# Reshaping a minibinder for a Bacilli response regulator

The target was a response regulator from Bacilli, possibly a single domain of it: MYKIAICDNETSQVNSLESRLSKYFNDADIQCEIDSYDNGERLIKSVLNQSTEYQIIFLDIEMQELNGIEIARILRKVDKDFILIYVTSYEQYTLESFEVSPFRYLIKPVADKKLQEVLKSALVELATRKNYLFYNVGSRHFQIRTDEILMLCSEFGRKIHVELNNKEDISFYGKISLIEEQLPDSSFVKVNSGTIVNMHYIATFSQNVITLINGENVSISRSRRKTVRFLYNQFIERNFGI

The starting binder had 71 residues: SSDRERLERLIERSRAMIAALERAGGDPETRRALRFFQRFLPLLEKDLAAGDVRYVRFFTKMFDDVESELQ

Predicted complex (target, then binder):
Amino acid sequence: MYKIAICDNETSQVNSLESRLSKYFNDADIQCEIDSYDNGERLIKSVLNQSTEYQIIFLDIEMQELNGIEIARILRKVDKDFILIYVTSYEQYTLESFEVSPFRYLIKPVADKKLQEVLKSALVELATRKNYLFYNVGSRHFQIRTDEILMLCSEFGRKIHVELNNKEDISFYGKISLIEEQLPDSSFVKVNSGTIVNMHYIATFSQNVITLINGENVSISRSRRKTVRFLYNQFIERNFGI
Amino acid sequence: SSDRERLERLIERSRAMIAALERAGGDPETRRALRFFQRFLPLLEKDLAAGDVRYVRFFTKMFDDVESELQ
């Protein structure tokens, strides 16, 4: 489920964009939650409260007290990963607007075809980054950051157990092969048929056993030892520059 | 007083608020406020280290608003 924020002090603009986004995601059979803000202070306060991490933020520039560029600067100090889309009547590009790494800059009124193209591109970008693992517990939808995951393993009853860094572990129904598709190849490796390890959290690596920073030992299946060693050597080279 | 002095004072107030909320403990409203200030303080500290005072009046208003909601 994607979490989206709209921030614009004009209620009609917020309502129009929310309706158009809801239609797009519903037509695509993709779940989303859209929160609307009529000022930047409320958006920033929500982000600081940790009430929601947004994947996409739609932001008008022409707002009171702080303009949208200033709001984006503050937000980027706490979250570098969200996709920023300006939707505004302000037609003059500035160097300041590019400092916050906006994904797109859209001039009102935004045609439906253009909005759909931008949304499709944003979803592809989010899927490519693989910053989040999405899972369900019953009818409830959840997300966790992939950089917080130490390891994932299959358990009895088709459950996936996820060990997190300095947080309570989670469990949900799932298939390890499908979960693997959501994880970045650059940092995650399958070490046996039921276990995936985040290489950032390996304390020691031997030919047949990995020890994580929490002291847990994980066996590498015989058939995977050469591949896992190769991938770990590549990981070390990329991150530590041997 | 200068905006840099305002920022330094706001940092001091934020540290005091965190300490008070840690002592108060347990209820959901107190824990939510504590999370807010624990993330708010590093923003101010980064601005001070960078000499950036552009947002100090905005941050002061935000502090005052959140503080008033706790009462």

Let's begin with the site. On the target, a largely helical patch offered hydrophobic I44, V47, L48, L66, I74 and V78 among charged E41, K45, E65, E70, R73 and K77. The binder met it with helix 2, helix 3 and the loop between them.

Every structure and outcome I'll describe was computationally predicted, and nothing was measured in an assay. Each trial mutated the binder, building on the current lead, the best design up to that point.

## Trial 1: R35->I and R39->A

Both arginines sat on helix 2. R35 grazed the target's L48, N49 and Q50, while R39 lay against L48 and hydrogen-bonded to the V47 backbone. If I had to sum up the prediction in a word, it'd be worse. The variant had no reliable placement on the target. Neither new side chain can donate a hydrogen bond, which may have mattered.

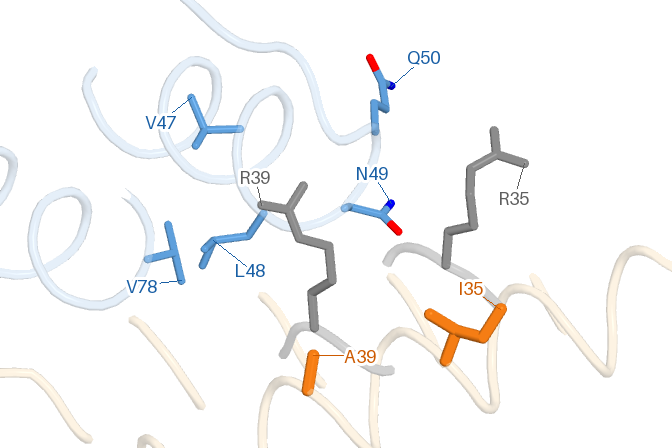
R39->A and R35->I near target V47, L48, N49 and Q50, with old side chains gray, new ones orange and target residues blue. The close-ups each come from a single predicted structure, whose polar contacts are dashed; a bond that most other predictions lack is treated as absent in the text.

## Trial 2: L43->M and Y55->R

L43, on helix 2, rested against the target's K77 and V78. Y55, in the loop, covered L66, E70 and I74 and hydrogen-bonded to R73. Following these mutations, predicted binding was far worse than the current lead's. No dependable pose emerged. An arginine near the target's positive R73 was a plausible culprit, though the methionine could have contributed.

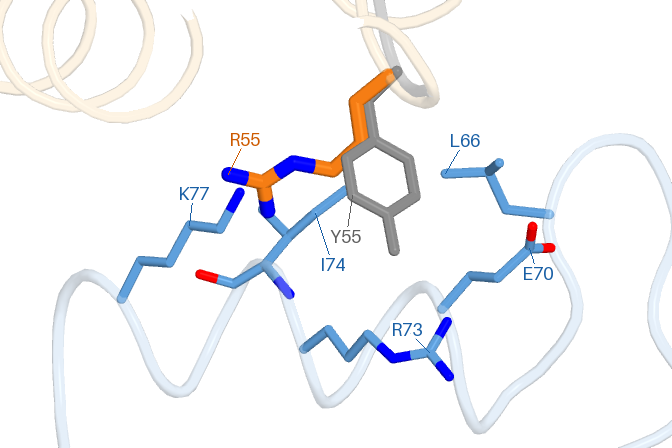
Y55->R laid onto the earlier design's pose, near target L66, E70, R73, I74 and K77.

## Trial 3: S14->T

S14, on helix 1, had no lasting contact with the target. The predicted consequence for complex formation was a gain, and this became the current lead. Threonine added a methyl group but stayed off the target too, so the contacts didn't explain it.

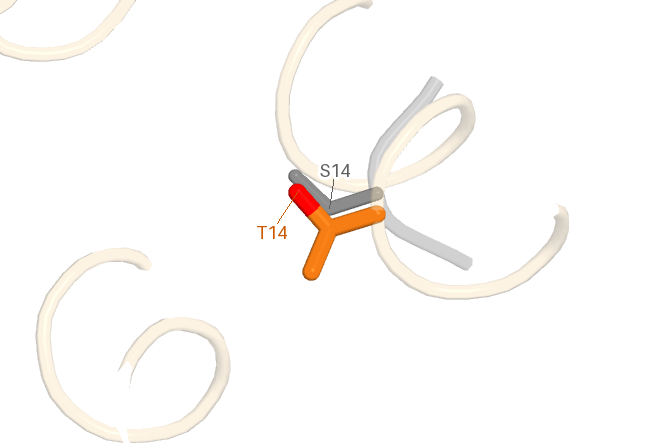
S14->T, with no target residue close enough to draw.

## Trial 4: D52->E, K61->H and M62->Y

The loop's D52 formed a salt bridge with the target's K77. On helix 3, K61 paired with target E41, and M62 nestled against E41, I44 and K45. Summed up, the prediction was far worse, with no trustworthy pose. Histidine is mostly uncharged and tyrosine is bulkier than methionine, but I couldn't single out any one mutation.

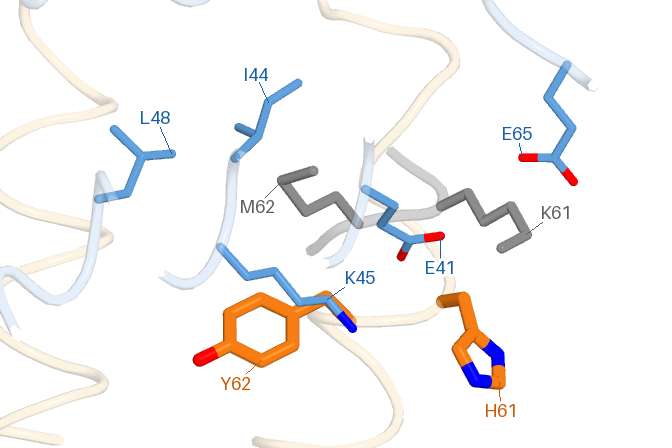
M62->Y and K61->H laid onto the earlier design's pose, near target E41, I44, K45, L48 and E65.

## Trial 5: F40->M, R54->E and Y55->R

F40, on helix 2, only brushed the target's L48. The loop's R54 sat near the like-charged target R73, and Y55 covered L66, E70 and I74. Afterwards, the target was expected to be bound far worse than by the current lead. The binder's position was uncertain. Glutamate should suit a neighboring arginine, yet any benefit was hidden in this combination.

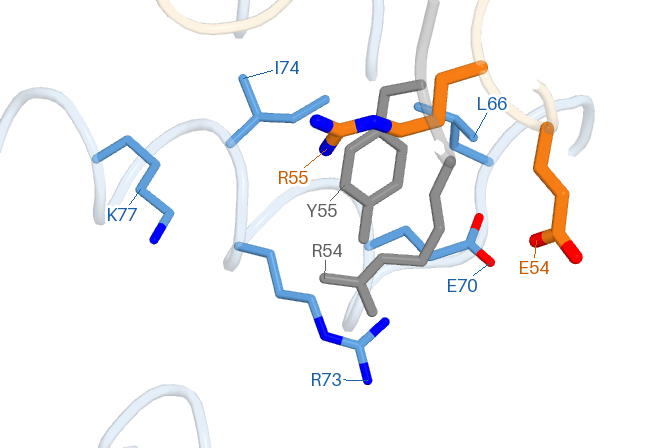
Y55->R and R54->E near target L66, E70, R73, I74 and K77.

## Trial 6: Y55->R

Here the tyrosine lying across the target's L66, E70 and I74 was changed by itself. For complex formation, the computed consequence was a large loss, again without a credible pose. I inferred that the ring's broad face suited those hydrophobic side chains, whereas arginine brought positive charge near target R73 and K77. This mutation alone could have accounted for trials 2 and 5.

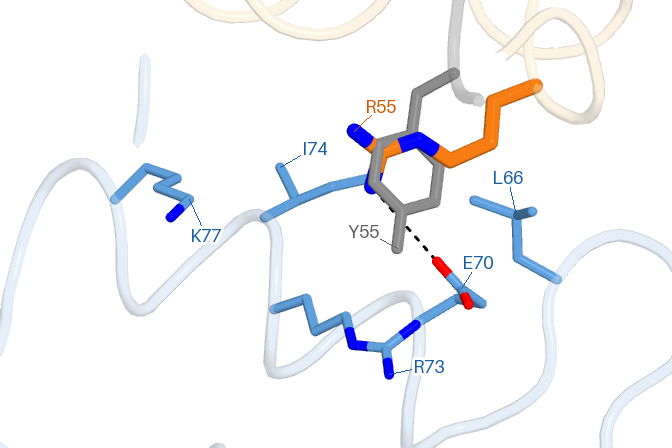
Y55->R near target L66, E70, R73, I74 and K77.

## Trial 7: F36->L

F36, on helix 2, leaned on the target's K45, L48 and N49. My one-word summary of the prediction would be worse. Leucine reached the same residues, but the binder's K46 lost its hydrogen bond to the target's K77 backbone. Perhaps the larger, flatter ring had seated helix 2 better.

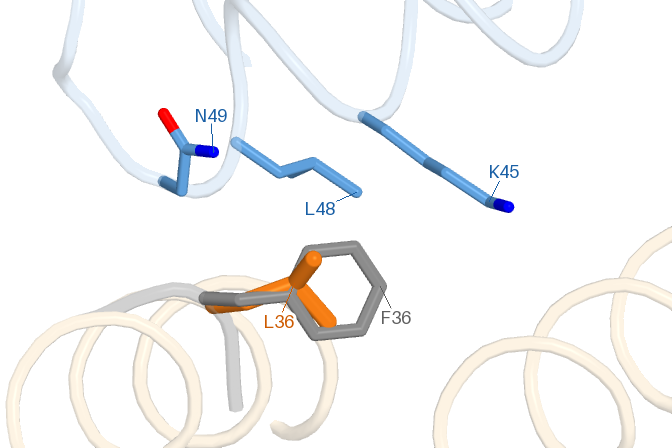
F36->L near target K45, L48 and N49.

## Trial 8: R35->I and L43->D

In the current lead, R35 touched the target's N49 and Q50 and hydrogen-bonded to the N49 backbone, while L43 lay against K77. With these mutations, modelled binding fell far below the lead's. No convincing pose remained. Aspartate might seem a partner for K77, but burying its charge near target I74 and V78 was probably costly. Losing R35's bond may also have hurt.

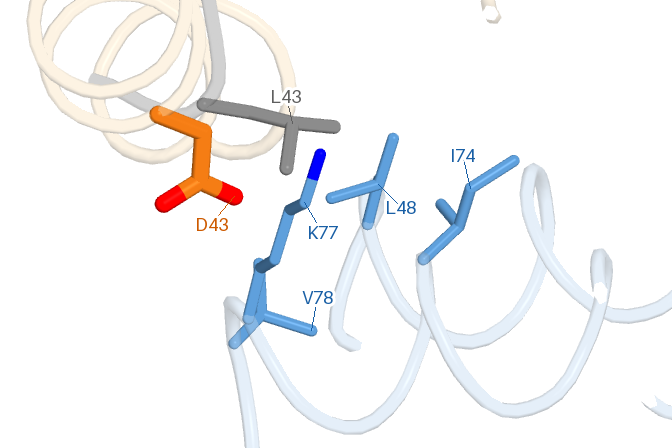
L43->D laid onto the earlier design's pose, near target L48, I74, K77 and V78.

## Trial 9: D52->E

Now the aspartate paired with the target's K77 was mutated alone. The predicted effect on complex formation was a loss. Glutamate kept the charge but made no persistent contact with the target. Its extra methylene likely carried the carboxylate out of position, so reach seemed to matter as well as charge.

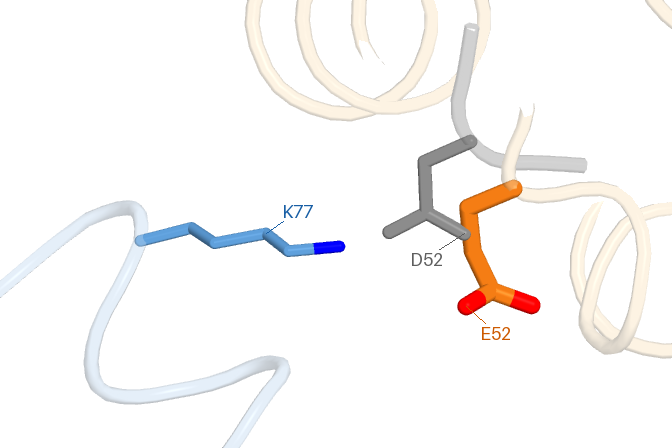
D52->E near target K77.

## Trial 10: F36->N and K61->R

F36 lay against the target's K45, L48 and N49, and K61 bridged to E41. In brief, the prediction was far worse, and the binder could not be placed reliably. Since arginine preserved the charge and even leucine had fallen short at 36, I suspected the small, polar asparagine, without being able to isolate it.

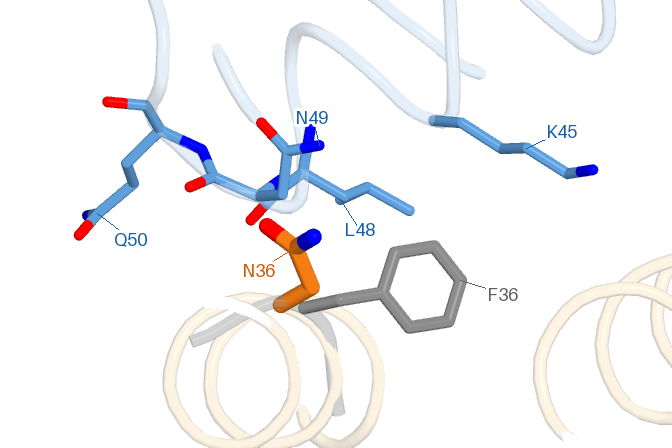
F36->N laid onto the earlier design's pose, near target K45, L48, N49 and Q50.

## Trial 11: R9->A and P42->S

Neither R9, on helix 1, nor P42, on helix 2, consistently touched the target. Following this pair, the target was predicted to be bound better, giving us a new current lead. Both positions stayed off the interface, but the binder's R54 settled against target R73, and R35 lost its bond to the N49 backbone. Removing a proline may have relaxed helix 2, and alanine favors helices, so either could have helped.

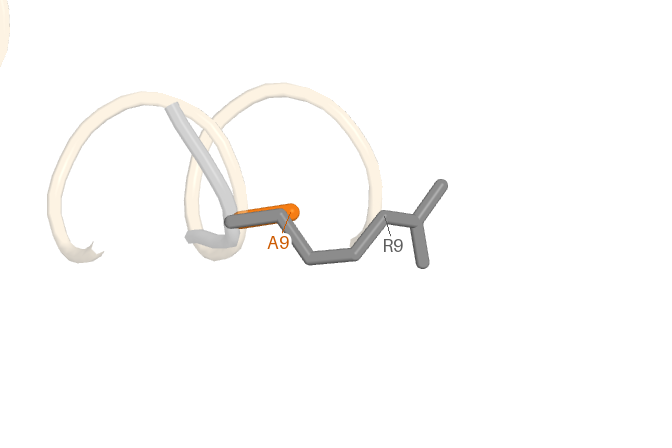
R9->A, with no target residue near enough to show.

## Trial 12: R39->I

R39 lay against the target's L48 and, in this lead, hydrogen-bonded to that residue's backbone. The modelled consequence for the complex was a large loss. Isoleucine touched target L48 and Q50, but the hydrogen bond was gone. As with alanine in trial 1, a nonpolar side chain apparently couldn't replace arginine's long reach to the backbone.

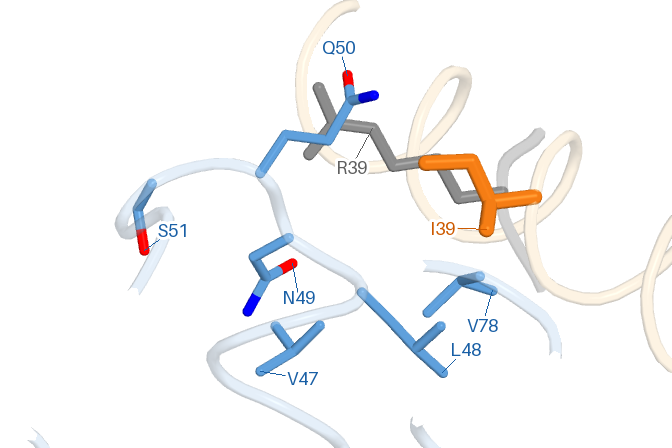
R39->I near target V47, L48, N49, Q50 and V78.

## Trial 13: Y55->H and M62->N

Y55 spanned the target's L66, E70, R73 and I74, hydrogen-bonding to R73, while M62 met E41, I44 and K45. If I had to sum up this prediction, it'd be far worse. The pose was unresolved. Both replacements were smaller and more polar, so either probably left hydrophobic target surface poorly covered.

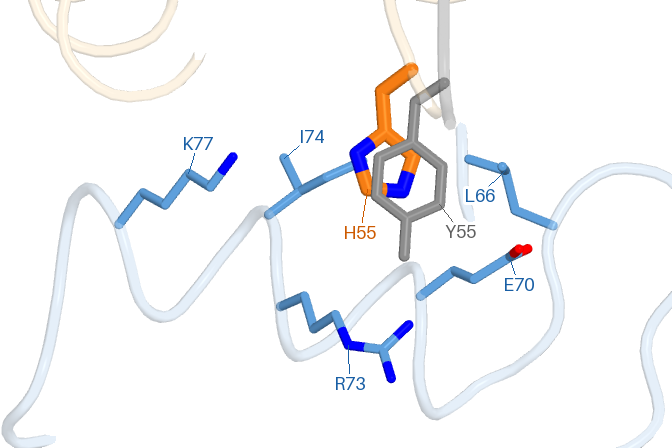
Y55->H near target L66, E70, R73, I74 and K77.

## Trial 14: F36->R, D47->M and K61->F

F36 rested on the target's K45, L48 and N49. D47, on helix 2, bridged to target K77, and K61 to E41. After these mutations, expected binding was far weaker than the current lead's, with no secure placement. Charged partners for K77 and E41 had been removed and a positive charge put near K45. Any of these might have been responsible.

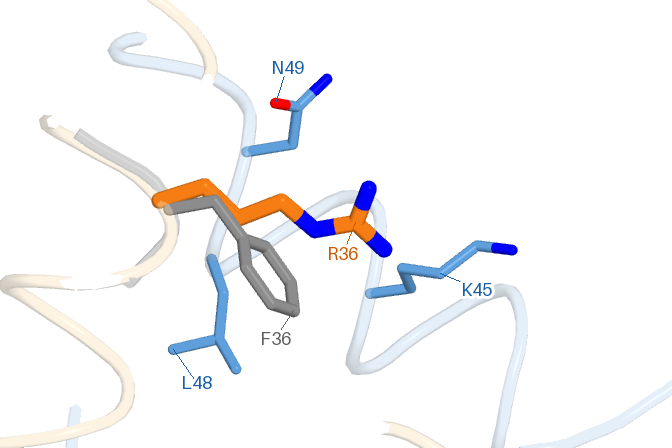
F36->R laid onto the earlier design's pose, near target K45, L48 and N49.

## Trial 15: R39->I, R54->M and F58->W

R39 held the target's L48 backbone, and R54 lay against R73. F58, on helix 3, sat among target E41, I44, L66 and I74. For the complex, the prediction was a large loss, and no reliable pose was found. Tryptophan may have crowded its site, but R39->I had already been very costly alone, so the other mutations couldn't be judged.

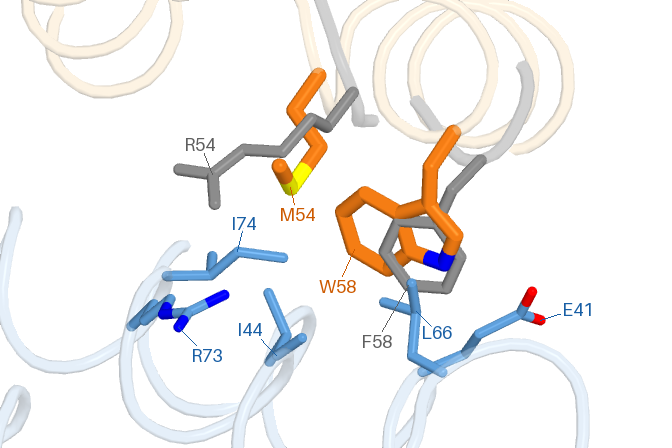
F58->W and R54->M near target E41, I44, L66, R73 and I74.

## Trial 16: D27->S and T30->V

D27, in the loop before helix 2, and T30, on that helix, made no regular contact with the target. In a word, the prediction was neutral, and the current lead stayed. The replacements didn't engage the target either, which probably explained the tolerance.

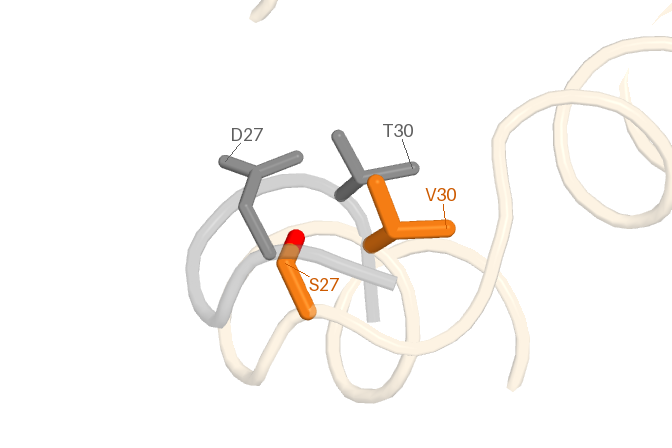
D27->S and T30->V, with no target residue close enough to draw.

## Trial 17: F40->T and K61->Y

F40 skimmed the target's L48, and K61 paired with E41. Following these mutations, the target was predicted to be bound far worse than by the current lead. The docking was uncertain. Tyrosine couldn't form the salt bridge, and shrinking F40 may have loosened the binder's own core, but the effects weren't separable.

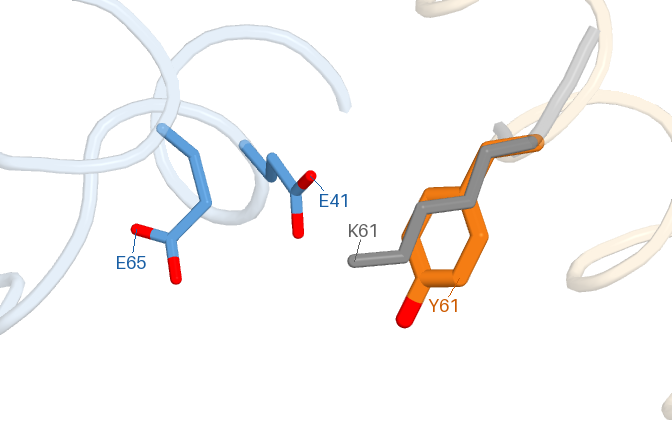
K61->Y near target E41 and E65.

## Trial 18: A33->G, Q38->R and S68->G

A33 and Q38, on helix 2, and S68, on helix 3, all lacked stable target contacts. The computed consequence for complex formation was a gain, and the variant became the current lead. The new residues stayed off the target, but R35 regained its hydrogen bond to the target's N49 backbone. A subtle shift of helix 2 was conceivable, though the contacts didn't reveal which mutation helped.

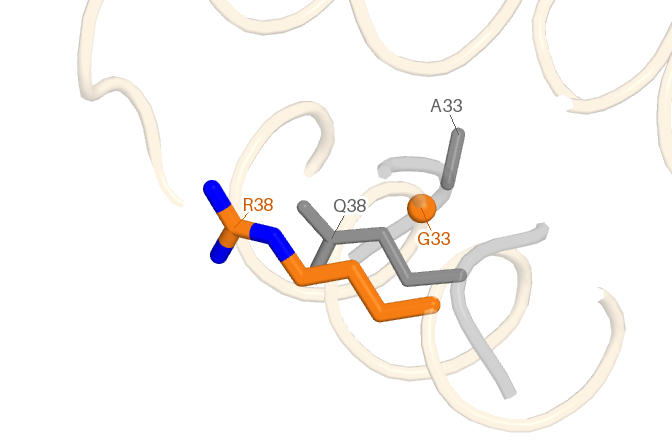
A33->G and Q38->R, with no target residue near enough to show.

## The resulting design and what the target wants

The best design overall came from trial 18: SSDRERLEALIERTRAMIAALERAGGDPETRRGLRFFRRFLSLLEKDLAAGDVRYVRFFTKMFDDVEGELQ

It carried R9->A, S14->T, A33->G, Q38->R, P42->S and S68->G. It had a confidently modelled interface and was predicted to bind far better than the start, although none of the mutated residues steadily touched the target.

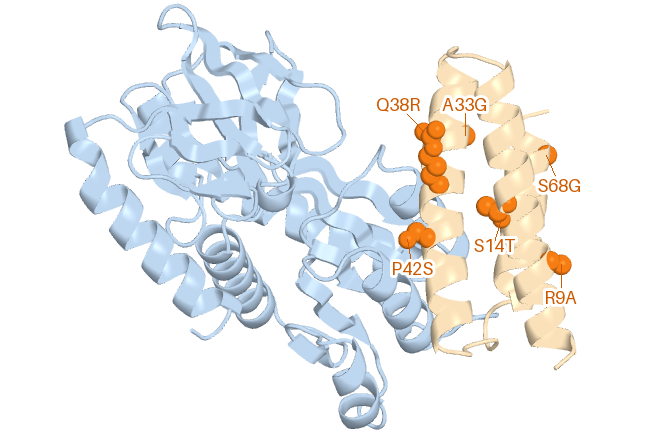
The whole final complex, with the target pale blue, the binder pale orange and side chains that differ from the start as orange spheres.

So what did the predictions favor? The clearest evidence came from single mutations. They favored the binder's Y55 over target L66, E70 and I74, and F36 against K45 and L48, both offering broad aromatic faces. They also favored R39, a long hydrogen-bond donor reaching the target backbone at V47 or L48, and the short acidic D52 facing K77.

Around these, the binder's hydrophobic L43, F58, F59 and M62 covered target I44, L48, I74 and V78. D47, K61 and E69 supplied opposite charges for target K77, E41 or E65, and K45, respectively, while R35 and K46 bonded to the target backbone. These positions were changed only in combinations or not at all, so their individual needs were less certain.

The predictions argued against arginine at 55, smaller side chains at 36, nonpolar ones at 39 and a longer acid at 52, and more tentatively against polar residues at 43 and 62. They favored keeping the contact residues intact and varying the scaffold around them.